Researcher: The binder covers a patch of helices, strands and loops on a nucleotidyltransferase domain-containing protein from Fretibacterium.

The target sequence is MKAQVLEQDAEHTLQEAFKRLPFLEPVVKDTLEAFVRRLREVEGENLLRVVLFGSMARGDSDEESDTDVFVLLREGELSEKRELIVNLAYDASYGAERYVLLSPFVETESDLKRLVKGFPRWNLEPVFEEIREDGIPLFEQGIFIKERI

The starting 73-residue minibinder is NISFKELKGRIFYLKVIFIRQFLKIIKKLFKKAKKAPDKKEKKKIIKKIRQIYENNKEIQREFLKKLKKLLKQ

How do they meet?

Modeller: Every structure and binding outcome here is a computer prediction, not a measurement. The binder's first helix runs from the target's Y90 and V86, across a strand containing S103, toward P126. Each candidate is compared with the reference, the best design so far.

Researcher: Does the candidate with R to W at position 10 and K to Y at position 24 retain less affinity than the reference?

Modeller: Yes, far less is predicted, and no reliable pose emerges. The binder's R10 and K24 form salt bridges with the target's D91 and D68, respectively. Neutral aromatics cannot replace those charges, though either substitution could be responsible.

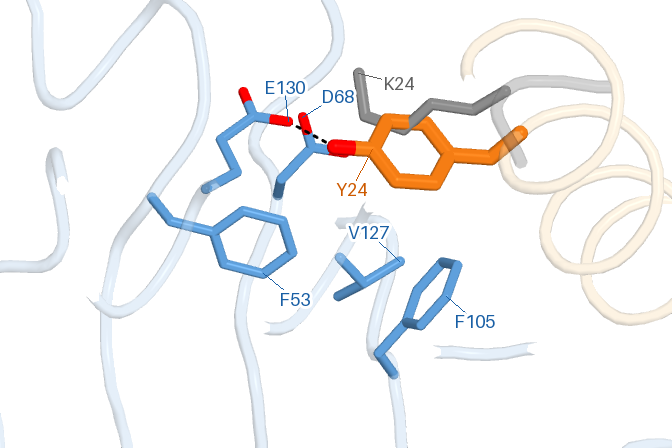
K to Y at position 24 near D68, F105 and E130, with the old side chain gray, the new one orange and target residues blue. Here and below, any dashes link polar atoms that lie close in one sampled model; the text counts only contacts that most of the models share.

Researcher: What would you expect from L to D at position 14 with I to R at position 17?

Modeller: Expect much weaker binding, with no dependable placement. Both original side chains rest against the target's V86. Burying charges on that hydrophobic spot is probably costly.

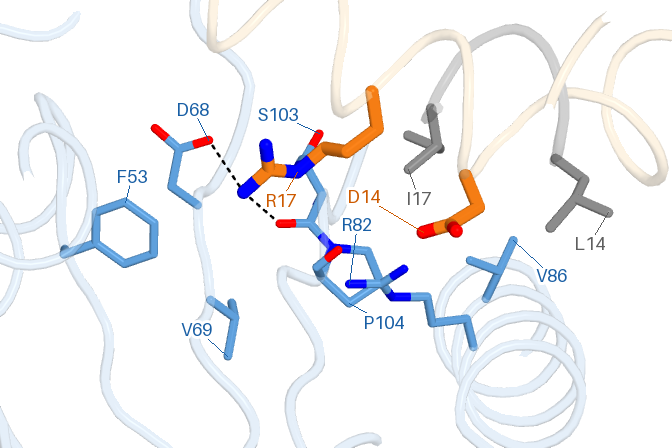
L to D at position 14 and I to R at position 17, near R82, V86 and S103.

Researcher: In what direction would I to V at position 17 and K to R at position 32 move binding?

Modeller: Upward, by prediction, so this becomes the reference. The smaller valine keeps the target's V86 and S103 but releases L101. Where lysine only grazes the target's E125, arginine forms a salt bridge, and the binder's K24, I25 and K28 gain packing around P126 and V127. That end may be better seated, but the credit cannot be divided.

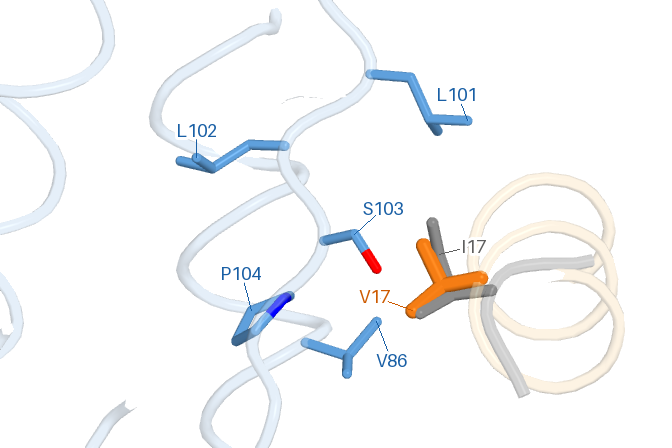
I to V at position 17, near V86, L101 and S103.

Researcher: Judge Y to F at position 13, I to T at position 19 and I to T at position 52: does binding drop?

Modeller: No, predicted binding climbs, and all three carry into the new reference. Phenylalanine keeps the target's V86, A89, Y90 and Y99, while losing L101 and a hydrogen bond to the L102 backbone. Position 19 has no lasting contact either way, and position 52 trades packing on the target's N123 for a light touch on W122. The hydroxyl seems dispensable, but these contacts do not explain the gain.

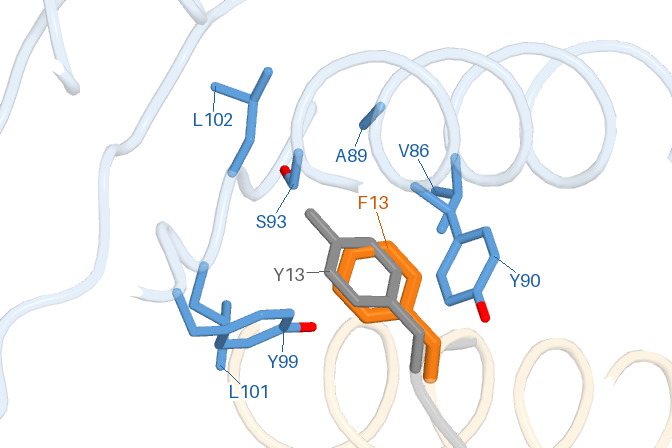
Y to F at position 13, near V86, A89, Y90 and Y99.

Researcher: What do V to A at position 16, F to D at position 18 and N to G at position 55 do to affinity?

Modeller: They reduce predicted affinity sharply, leaving the pose uncertain. The binder's V16 only brushes the target's L101, but F18 lies against R82 and V86, and N55 against W122. Replacing the phenyl ring with a short acid is a plausible cause, though it is not isolated.

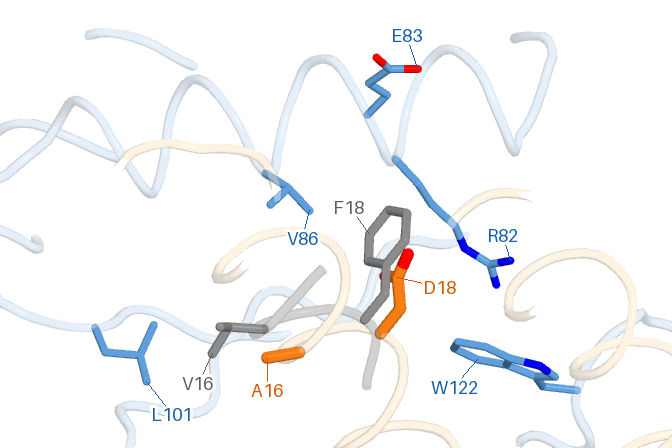
V to A at position 16 and F to D at position 18, near R82, V86 and L101.

Researcher: Does the candidate with F to T at position 13, R to K at position 20 and Q to H at position 21 retain less affinity?

Modeller: Yes, much less in the model, which finds no convincing pose. Threonine is small for the site that F13 fills. The binder's R20 engages the target's D66 and E64 backbone, while Q21 hydrogen-bonds to R82, S103 and the P104 backbone. Lysine and histidine may not reproduce that geometry.

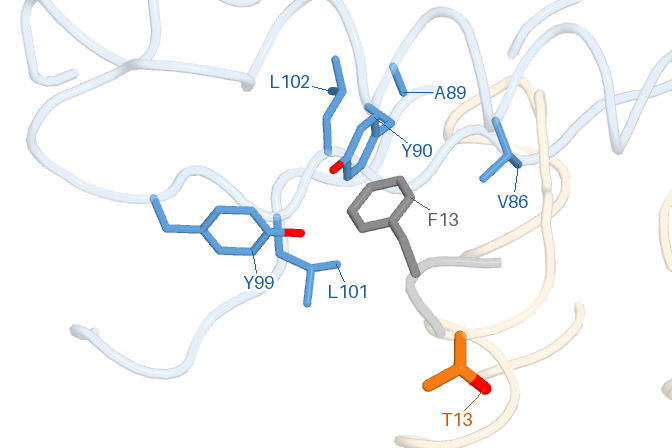
F to T at position 13, overlaid on the reference pose near V86, Y90 and Y99.

Researcher: What would you expect from K to E at position 48 with E to D at position 62?

Modeller: Expect weaker binding. Position 48, on the second helix, exchanges a salt bridge with the target's E125 for a hydrogen bond to N123, and the binder's R32 also loses E125. Position 62 makes no regular contact. An acid beside E125 is the likelier problem.

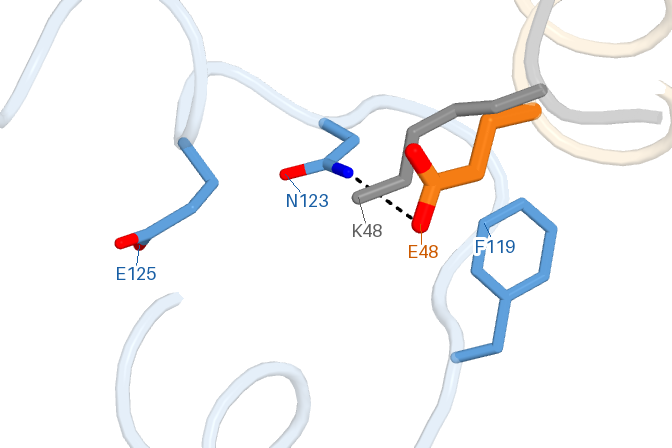
K to E at position 48, near N123 and E125.

Researcher: Which way would N to G at position 55 and I to A at position 59 move binding?

Modeller: Steeply downward, by prediction. Glycine only skims the target's W122, where asparagine packs, and alanine loses a faint contact with R82. The binder's Q21 and F22 pick up W122, but K24 leaves F105 and V127. Lost support from the second helix, perhaps loosened by glycine, could explain this.

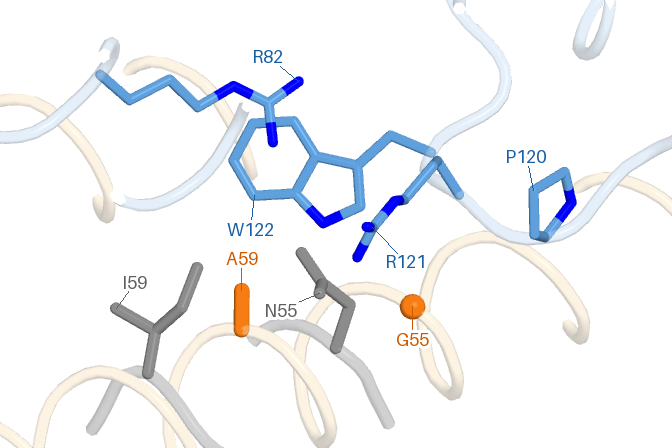
N to G at position 55 and I to A at position 59, near R82, R121 and W122.

Researcher: Judge K to Y at position 24, Q to I at position 51 and N to L at position 55: does binding drop?

Modeller: Yes, it drops in the model. Tyrosine keeps the target's F105 and V127 and hydrogen-bonds to E130, but the salt bridges with D68 and E130 go, as does the binder's K28 bridge to E130. Leucine packs along the target's P120 to W122, while position 51 stays clear. The added packing apparently fails to repay the lost charge pairs.

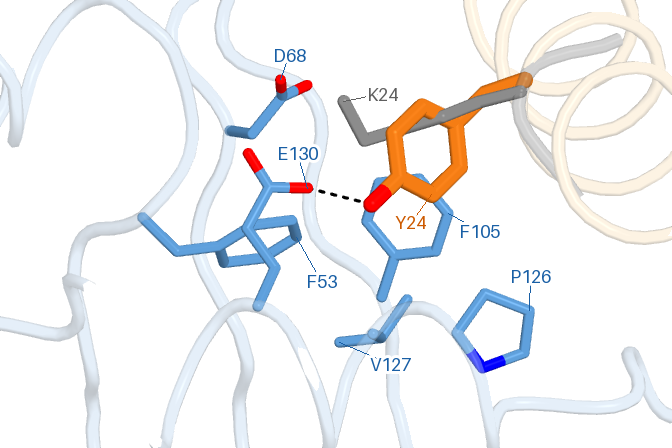
K to Y at position 24, near D68, F105, V127 and E130.

Researcher: What do K to E at position 48 and N to Y at position 56 do to affinity?

Modeller: They reduce it, according to the prediction. Tyrosine creates a contact with the target's W122, but position 48 again swaps the E125 salt bridge for a hydrogen bond to N123. Two setbacks sharing this substitution suggest that the lysine is useful.

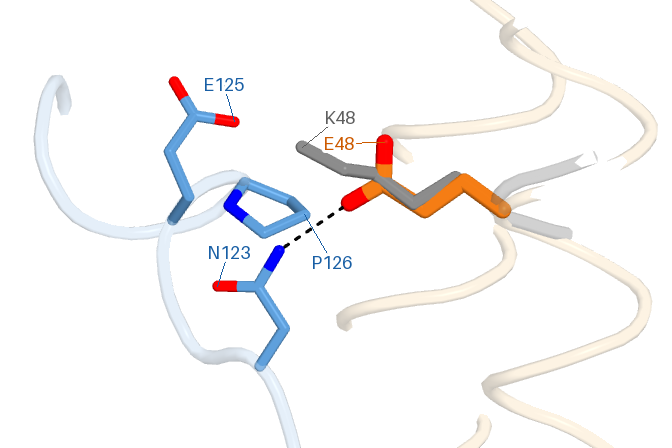
K to E at position 48, near N123, E125 and P126.

Researcher: Does the candidate with I to Y at position 2 and K to G at position 57 retain less affinity?

Modeller: Yes, less is predicted. Neither position has a sustained target contact before or after, so direct contacts offer no explanation. Glycine may destabilize the second helix. Elsewhere, the binder's Q21 loses the target's R82, and K24 loses F105.

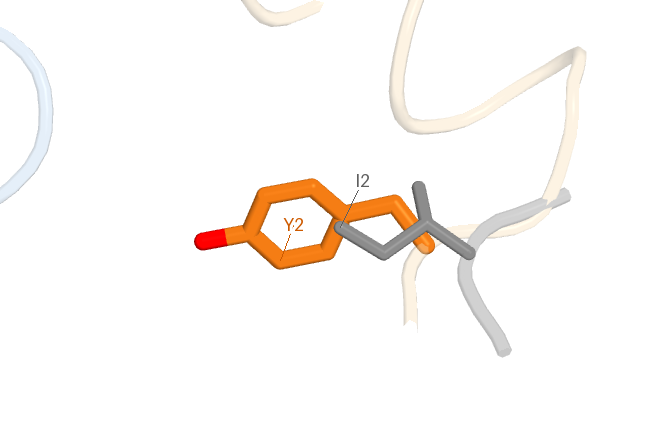
I to Y at position 2, with no target residue near enough to draw.

Researcher: What would you expect from R to M at position 20 with I to N at position 25?

Modeller: Expect far weaker binding, without a trustworthy pose. Methionine cannot supply arginine's salt bridge to the target's D66, and asparagine puts a polar group where isoleucine meets W122 and P126. Either change might be enough.

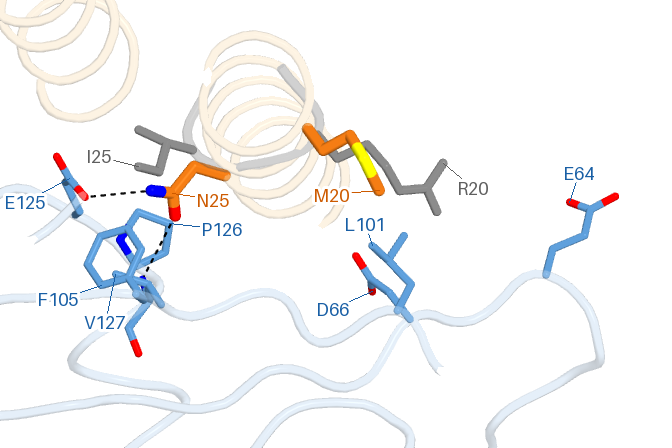
R to M at position 20 and I to N at position 25, near E64, D66 and P126.

Researcher: In what direction would L to I at position 14 and Q to E at position 21 move binding?

Modeller: Far downward in the prediction, with the placement unresolved. Isoleucine's branching may fit less well against the target's E83 and V86. Glutamate lacks glutamine's ability to donate a hydrogen bond, which the target's P104 backbone probably needs.

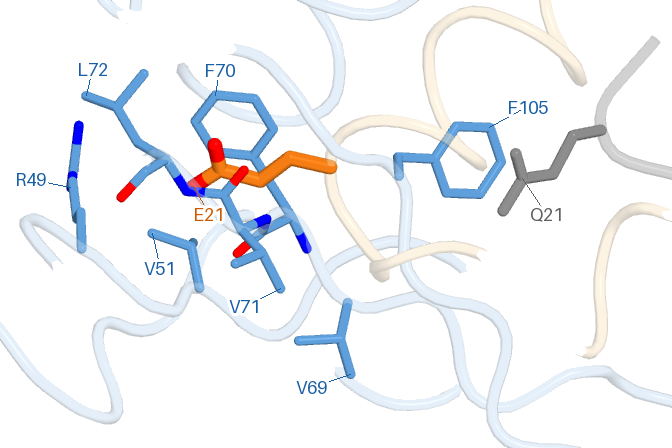
Q to E at position 21, overlaid on the reference pose near V69, F70 and F105.

Researcher: Judge F to N at position 13, V to Y at position 16 and K to Y at position 48: does binding drop?

Modeller: Yes, predicted binding drops heavily, and no pose is secure. Asparagine removes the ring beside the target's Y90 and Y99, tyrosine adds bulk near L101, and position 48 loses its charge for E125. Both small polar replacements at position 13 fare poorly, though always alongside other substitutions.

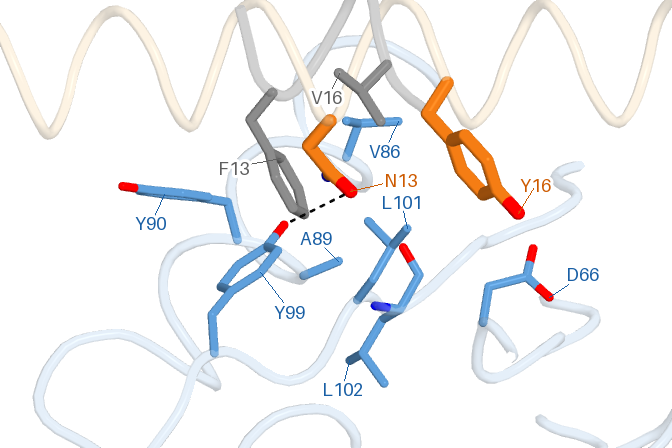
F to N at position 13 and V to Y at position 16, near Y90, Y99 and L101.

Researcher: What do R to Y at position 10 and K to D at position 48 do to affinity?

Modeller: They greatly reduce the computed affinity. Arginine bonds to the target's N87, lies on Y90 and pairs with D91, whereas tyrosine merely rests on N87. Aspartate gives up the target's E125 for N123. Losing salt bridges at both ends plausibly explains the size of the fall.

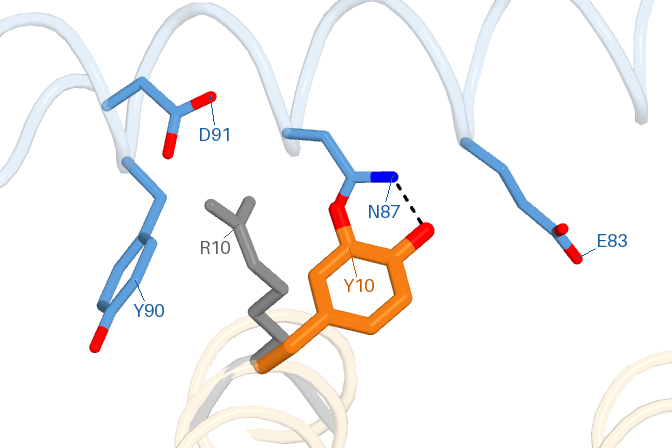
R to Y at position 10, near N87, Y90 and D91.

Researcher: Does the candidate with K to E at position 24 and I to L at position 25 retain less affinity?

Modeller: Yes, far less is predicted, with no credible pose. Glutamate would face the target's D68 and E130, lysine's former partners, so repulsion is likely. Leucine may also alter the packing on W122 and P126.

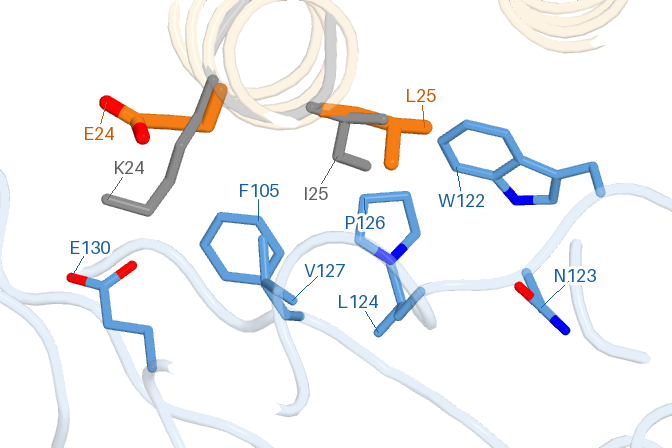
K to E at position 24 and I to L at position 25, overlaid on the reference pose near F105, P126 and E130.

Researcher: Which design is best overall?

Modeller: The fourth candidate, carrying F13, V17, T19, R32 and T52. It has a confidently modelled interface and is predicted to bind far better than the start.

Its sequence is NISFKELKGRIFFLKVVFTRQFLKIIKKLFKRAKKAPDKKEKKKIIKKIRQTYENNKEIQREFLKKLKKLLKQ

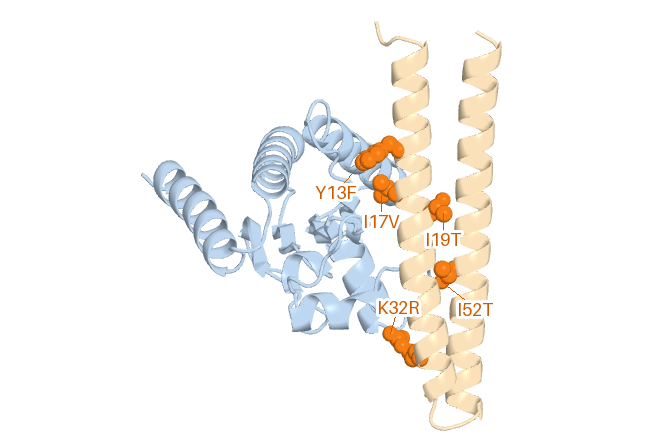
The final complex, with the target pale blue, the binder pale orange and side chains differing from the start as orange spheres.

Researcher: What does this target want from a binder?

Modeller: The predictions favor a hydrophobic face around the target's V86, made from the binder's F13, L14, V17 and F18, with I25 and L29 covering P126. The binder's Q21 supplies an amide for central hydrogen bonds, and N55 rests on the target's W122.

They also favor positive binder residues meeting target acids: R10 with D91, R20 with D66, K24 with D68 and E130, K28 with E130, R32 and K48 with E125, and K66 with E83.

Although the substitutions come in groups, the predictions argue against charged or small polar residues on the hydrophobic face, acids or aromatics replacing those positive side chains, changes to Q21, and glycine within the second helix.